The binder covers a stretch of strands on the target, together with the neighbouring loops and helices. That target is a phage protein of the N4 Gp49/phage Sf6 gene 66 family from Sinirhodobacter huangdaonensis, and the binder is a nanobody. Every structure and binding outcome here is computed by a prediction model rather than measured.

Target sequence: MLEAAAQDGSLREIWLDIDRVRINDEQDIEAEIKGKGLTAARITPNMIDAEIVGEEYHVFPGSSLTICCLTLKNGFTVTGESACASPGNFDAEIGRKIAWGNAREKIWPLMGFRLRDQLSA

Starting nanobody: QVQLVESGGGLVQAGGSLRLSCAASGFTISVWRMEWYRQAPGKEREGVAYILGLGHGTRYADSVKGRFTISRDNAKNTVYLQMNSLKPEDTAVYYCNVSLPENGGGTRNYWGQGTQVTVSA

This is the structural model for those sequences.
Amino acid sequence: MLEAAAQDGSLREIWLDIDRVRINDEQDIEAEIKGKGLTAARITPNMIDAEIVGEEYHVFPGSSLTICCLTLKNGFTVTGESACASPGNFDAEIGRKIAWGNAREKIWPLMGFRLRDQLSA
Amino acid sequence: QVQLVESGGGLVQAGGSLRLSCAASGFTISVWRMEWYRQAPGKEREGVAYILGLGHGTRYADSVKGRFTISRDNAKNTVYLQMNSLKPEDTAVYYCNVSLPENGGGTRNYWGQGTQVTVSA
């Protein structure tokens, strides 16, 4: 899949396209929910983003591994990671974006559990 | 010592513009969500805009979308709120906010002193 003409620039385009697809999937699901008139309490992408109060990153020297640590409103943390196979394809910005997205995905079940507790009180 | 200092408020005619600044000290803003809030007389403090760390996005209250822009300058450790097309209902004290982790778990909110914005008809 990765051609020789797809050096550093093509890998960035592929990673940016992966992030774009993830965001588009969330938007498509939100539109379907609204189109079906489902109005009961639920966790939305905006609520997920609103929980995040901080983000920190570490790139391990000698590797392409990036760890993202997200801090939530109550101080709880979630982590996500990224790495590229070829050291020459490392890009700090893309690595941070992927790790951030992977960390953010872990917030969904936490928020869902909390919402269930709130509804069962 | 964490400190947030707002400036740039003042009196302006409707349709005018102002740029608010929030100078931060005691921490580095680049990885933390920075927020603007406002409080009009007799009303509860409301969120206006926030900016996530490292370019992961901005969010605006519906009442200010398209008119206000939040931004940051990490080298100056400063957050900005560019307010265009001001309306009398934008009259309020504007506050800068950050939530930071503290020892023992959890987070603590830090607020600036506020800067008054008054929009005359």

Numbering runs sequentially along each chain, without an antibody scheme, and residues belong to the binder unless labelled as the target's. Each round alters the template, the best design so far.

Q: S to D at position 99, G to N at 104 and R to K at 108, all in CDR3: good idea or bad idea for predicted binding?

A: Neither, really. Predicted binding holds steady, and the starting design remains the template. D99 rests against target V53 as the serine does, while positions 104 and 108 make no lasting contact before or after.

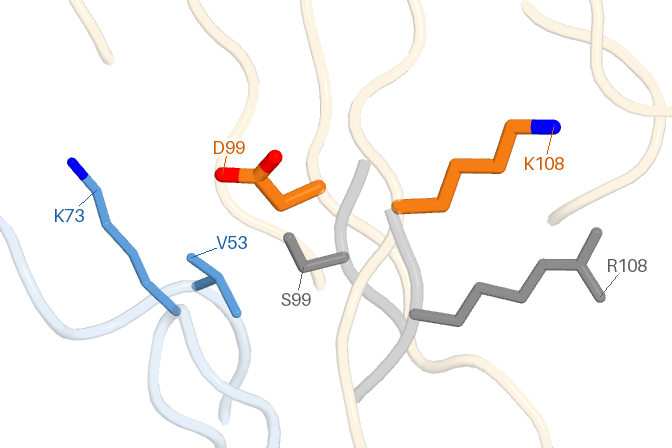
S to D at 99 and R to K at 108 with target V53 and K73, old side chains in gray, new in orange and target residues in blue. Throughout, dashed lines are the polar contacts of just the one model drawn; only those that persist from model to model count as bonds in the text.

Q: Would a variant with V to K at position 31 in CDR1 and P to R at 101 in CDR3 be predicted to bind less well than the template?

A: No, it is predicted to bind better, and it becomes the template. Where P101 only grazes target T71, R101 packs against it, hydrogen-bonds to it and forms a salt bridge with target E56. K31 loses valine's packing on target E55 but keeps the backbone hydrogen bond. The long, positive arginine plausibly helps, though the two changes are not tested apart.

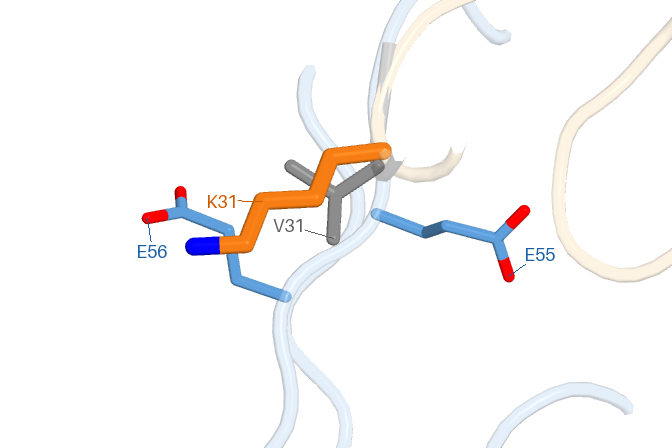
V to K at 31, with target E55 and E56.

Q: Is a CDR2 variant with L to K at position 52, G to P at 53 and L to G at 54 a stronger predicted binder than the template?

A: Yes, stronger in the model, and all three changes carry forward. K52 turns a glancing contact with target D49 into packing and a salt bridge. P53 lies against target G54 and E55, replacing glycine's backbone hydrogen bond. Position 54 gives up its own bond to target E55 and its packing on target Y57 and R96. Elsewhere, H56 gains a hydrogen bond to target W100, R33 loses one to target I52, and R59 loses its salt bridge to target D49. Charge pairing and a stiffer loop may together outweigh the losses.

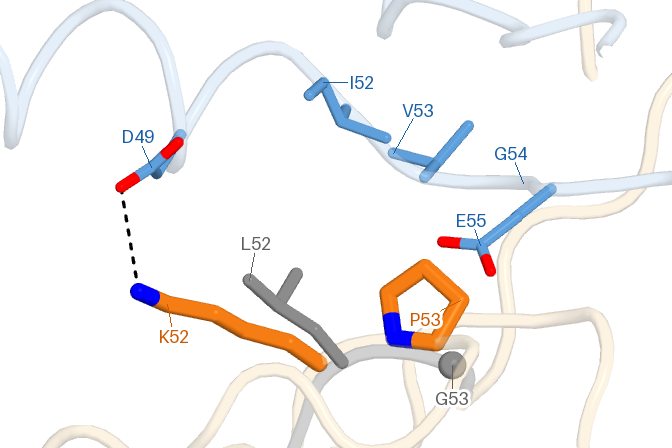
G to P at 53 and L to K at 52, with target D49, G54 and E55.

Q: What do P to K at position 53, S to W at 99 and R to L at 101 do to the modelled strength of the complex?

A: They weaken it greatly in the model, so the template stays. No reliable pose emerges, leaving the new contacts unknown. The proline ring that sits on the target strand is gone, and leucine cannot reproduce arginine's salt bridge to target E56.

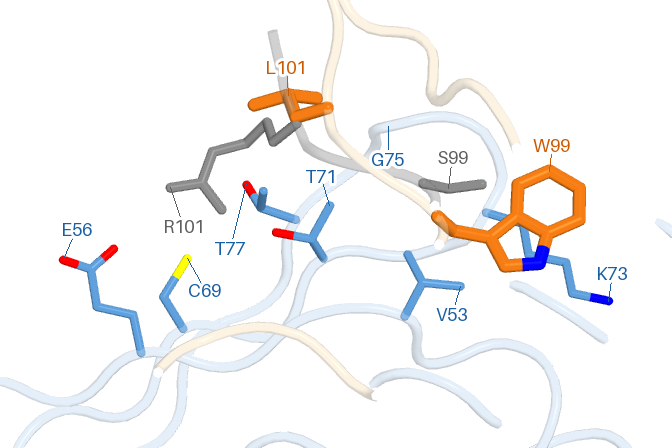
R to L at 101 and S to W at 99, with target V53, E56 and T71.

Q: Assuming a variant with P to K at position 53 and T to H at 107 were built, would it be expected to beat the template at binding?

A: Probably not; it is predicted to fall far short. In the template, CDR3's T107 hydrogen-bonds to the backbone of target K73. That bond and the P53 packing are both at risk, but the model cannot place this variant with confidence.

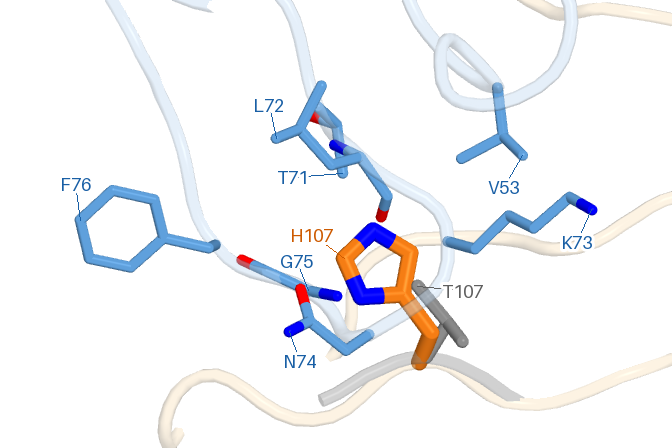
T to H at 107, laid onto the template's pose, with target K73, N74 and G75.

Q: Any predicted binding benefit from R to N at position 101, G to T at 106 and T to I at 107?

A: None. The set is a predicted liability. The shorter, neutral N101 still hydrogen-bonds to target T71 but loses the salt bridge. I107, lacking a hydroxyl, trades the bond to target K73 for packing on target G75, and position 106 loses its faint contact with that loop.

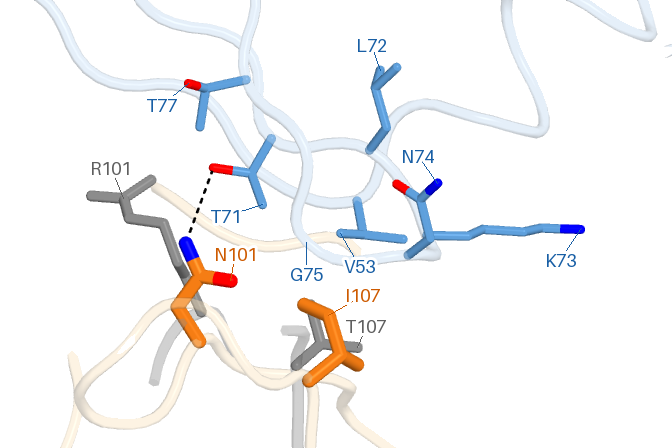
T to I at 107 and R to N at 101, with target T71, K73 and G75.

Q: Y to D at position 50 and G to L at 54, both in CDR2: good idea or bad idea for predicted binding?

A: Bad idea; predicted binding drops sharply. L54 regains packing on target Y57, but D50 loses tyrosine's light touch on target A50. The hydrogen bonds from H56 to target W100 and from R59 to target N46 also disappear. An added negative charge may suit this acidic patch poorly.

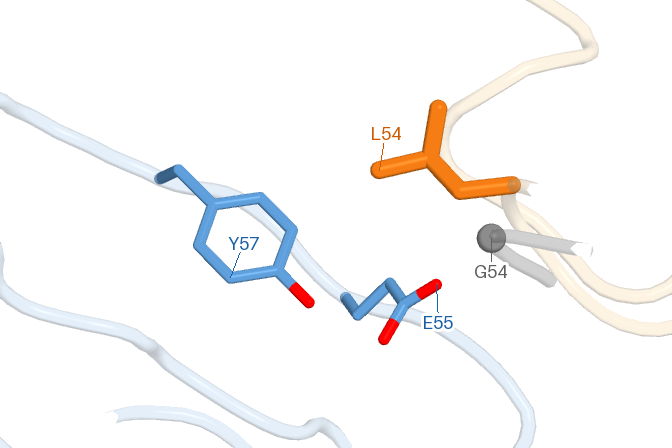
G to L at 54, with target E55 and Y57.

Q: Would a variant with K to A at position 31, Y to S at 50 and R to L at 101 be predicted to bind less well than the template?

A: Yes, far less well in the model. A31 keeps the backbone bond to target E55 but lacks the packing on target E56 that K31 has in this template. S50 makes no stable contact. L101 lies against target T71 and G75 with no salt bridge or hydrogen bond, so target E56 loses partners in both CDR1 and CDR3.

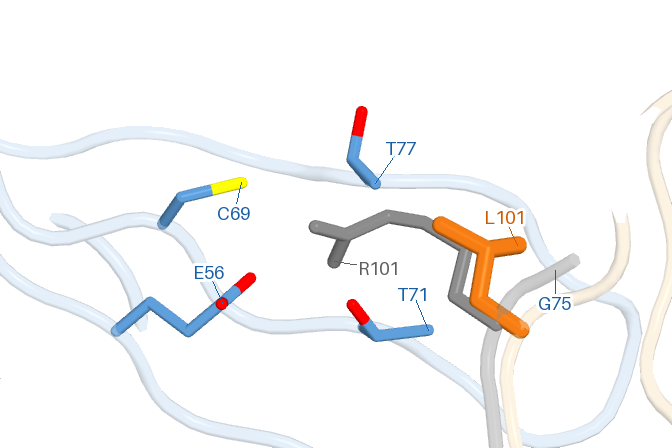
R to L at 101, with target E56, T71 and G75.

Q: Is a variant with Y to D at position 50 and G to D at 106 a stronger predicted binder than the template?

A: No, it is predicted to be weaker. D106 skims target N74 and G75 just as glycine does. D50 again sits out of contact, and R59 again loses its bond to target N46, hinting that Y50 helps position its neighbours.

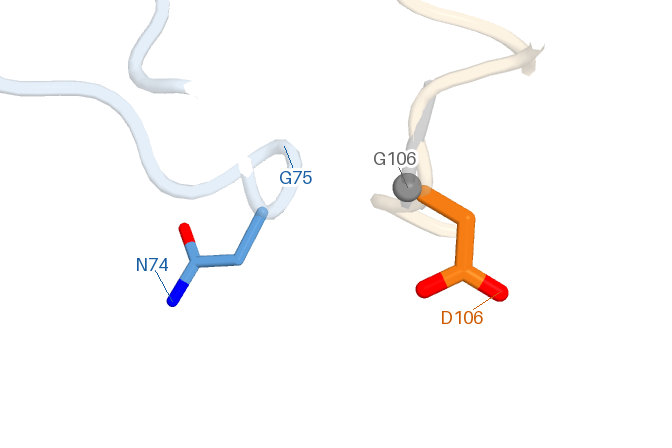
G to D at 106, with target N74 and G75.

Q: What do Y to L at position 50, R to K at 101 and G to E at 106 do to the computed strength of the complex?

A: They are predicted to weaken it severely. K101 keeps the charge and the packing on target T71, yet bonds to the backbone of target G75 and leaves target E56 to pair with K31. L50 makes no lasting contact, and E106 only brushes target N74. Arginine's forked tip may matter beyond its charge, though the other changes could share the blame.

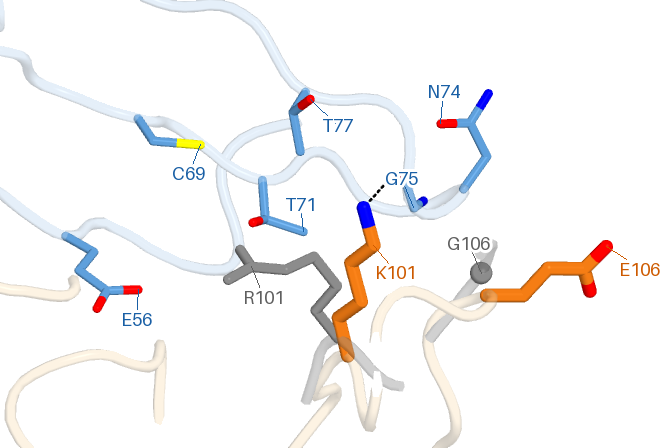
R to K at 101 and G to E at 106, with target E56, T71, N74 and G75.

Q: If a variant with G to Y at position 54 and T to L at 107 were built, would it be expected to beat the template at binding?

A: Probably not; they are predicted to be about even, and the template is kept. Y54 packs against target E55 and Y57, where glycine offers almost nothing. L107 gives up threonine's hydrogen bond but nestles against target V53, K73 and G75. The added packing may offset the lost bond.

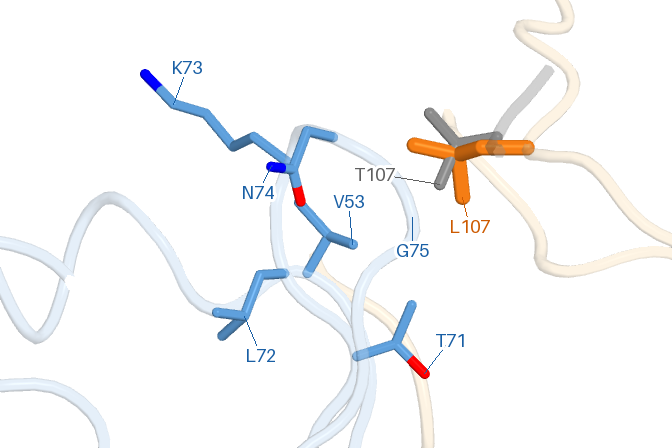
T to L at 107, with target V53, K73 and G75.

Q: Any predicted binding benefit from P to S at position 53, R to Q at 101 and T to Q at 107?

A: None. They are a major predicted liability, and the pose is too uncertain to read. Serine lacks proline's rigid ring and glutamine lacks arginine's charge, so CDR2 and CDR3 may loosen together.

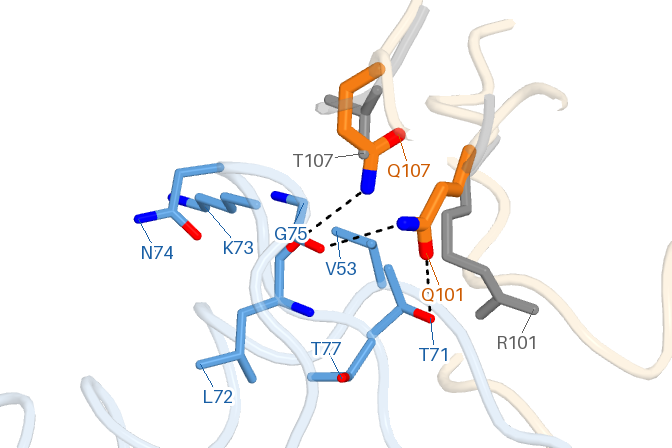
T to Q at 107 and R to Q at 101, with target T71, K73 and G75.

Q: K to Y at position 31, S to F at 99 and R to N at 101: good idea or bad idea for predicted binding?

A: Bad idea; predicted binding falls steeply. Y31 preserves lysine's contacts, F99 adds packing on target V53 and K73, and R59 regains its salt bridge to target D49. N101, however, holds neither target E56 nor T71, a loss the gains apparently cannot cover.

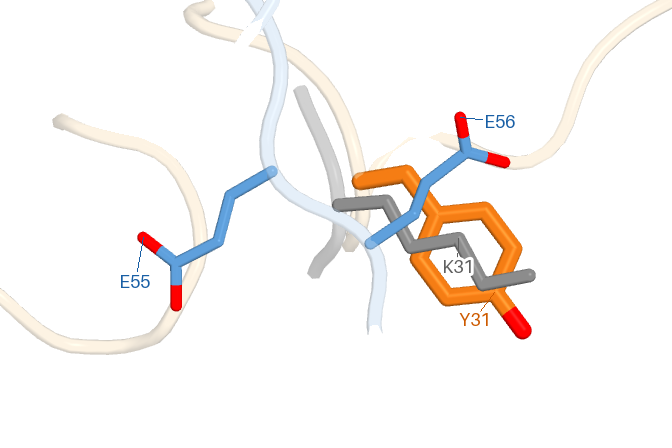
K to Y at 31, with target E55 and E56.

Q: Would a variant with K to L at position 31, Y to F at 50 and P to I at 53 be predicted to bind less well than the template?

A: Yes, much less well in the model, which finds no convincing placement. Isoleucine might not copy proline's fit against target G54 and E55, but there are no new contacts to explain the result.

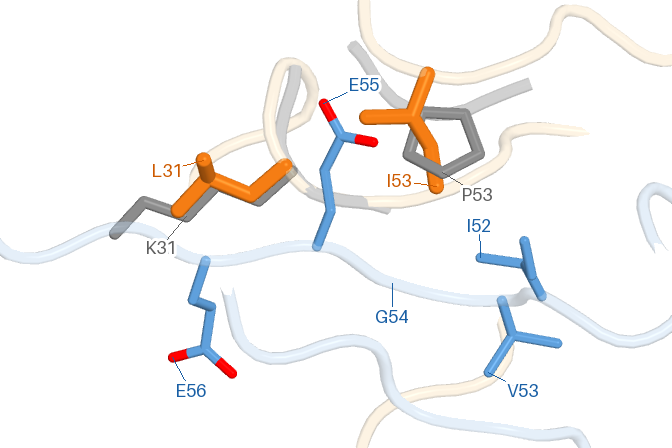
P to I at 53 and K to L at 31, with target G54, E55 and E56.

Q: Is a variant with R to P at position 101 and T to Y at 107 a stronger predicted binder than the template?

A: No, it is predicted to be far weaker. Restoring proline removes arginine's hold on target E56 and T71. Y107 leans on target K73 and N74 without threonine's hydrogen bond. K31 picks up a salt bridge to target E56, which seems insufficient to compensate.

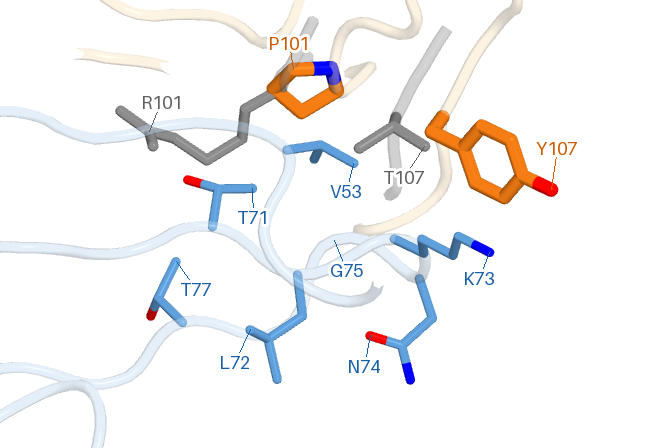
T to Y at 107 and R to P at 101, with target T71, K73 and N74.

Q: What do Y to R at position 50 and P to N at 53 do to the modelled strength of the complex?

A: They weaken it greatly in the model, leaving no trustworthy pose. Both changes remove rings from CDR2 and may disturb its shape. Adding positive charge near an acidic surface is evidently no guarantee of improvement.

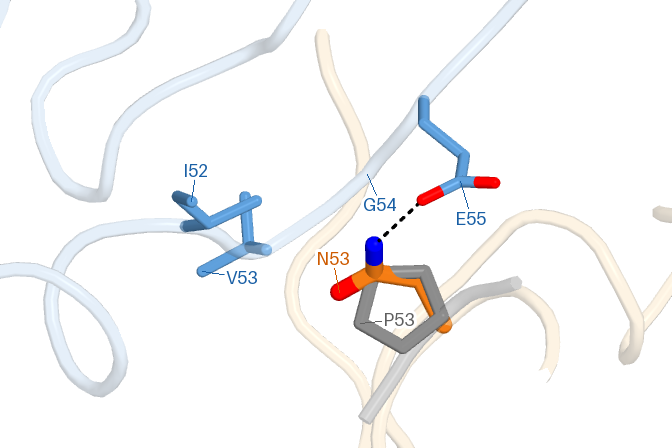
P to N at 53, with target V53, G54 and E55.

Q: Assuming a variant with G to S at position 54, G to H at 106 and T to Q at 107 were built, would it be expected to beat the template at binding?

A: Probably not; the prediction puts it far behind, with its placement unresolved. Both glycines hardly meet the target in the template, and round 11 tolerates other changes at 54 and 107, so the contacts do not explain a drop this large.

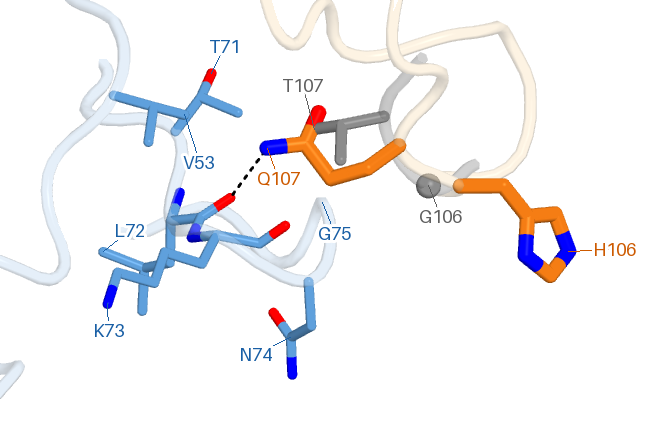
T to Q at 107 and G to H at 106, with target K73, N74 and G75.

Q: Any predicted binding benefit from K to N at position 52, P to Y at 53 and R to H at 101?

A: None. The combination is a severe predicted liability, with no dependable pose. It removes the side chains that form salt bridges to target D49 and E56, along with the proline, and their separate costs are unknown.

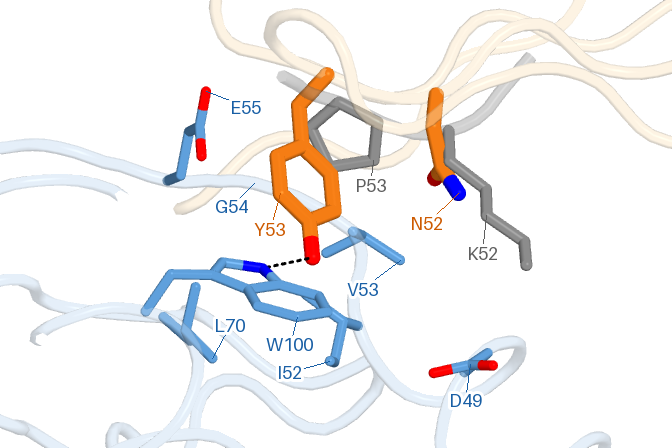
P to Y at 53 and K to N at 52, with target D49, G54 and E55.

The best design overall is the template from round 3, which carries K31, K52, P53, G54 and R101. It is predicted to bind far better than the start, with moderate confidence in the modelled interface.

Final nanobody: QVQLVESGGGLVQAGGSLRLSCAASGFTISKWRMEWYRQAPGKEREGVAYIKPGGHGTRYADSVKGRFTISRDNAKNTVYLQMNSLKPEDTAVYYCNVSLRENGGGTRNYWGQGTQVTVSA

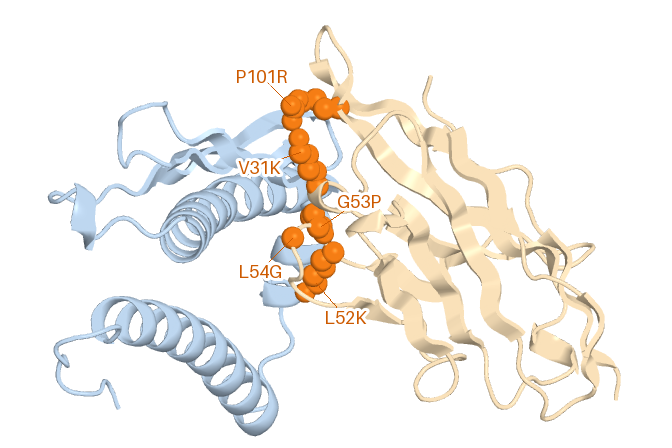
The whole final complex, with the target pale blue, the binder pale orange and side chains that differ from the start as orange spheres.

The predictions favor a binder that pairs with the target's strand and reaches the acidic residues at either end. Positions 31 and 33 make backbone hydrogen bonds to target E55 and V53, while the aromatic W32 covers target V53, G54 and T71. Long, positive side chains supply the salt bridges: lysine at 52 for target D49, and arginine at 101 for target E56, with a hydrogen bond to target T71 as well. A compact proline at 53 fits against target G54 and E55. Around this core, the polar H56 bonds to target E55 and W100, R59 to target N46, and T107 to the backbone of target K73.

The predictions argue against replacing P53, R101 (even with lysine) or Y50, despite that tyrosine's slight contact. Every variant that does so fares worse, although always alongside other changes. Extra bulk is tolerated in the pairing of Y54 with L107, but added packing never makes up for losing the arginine in the variants modelled.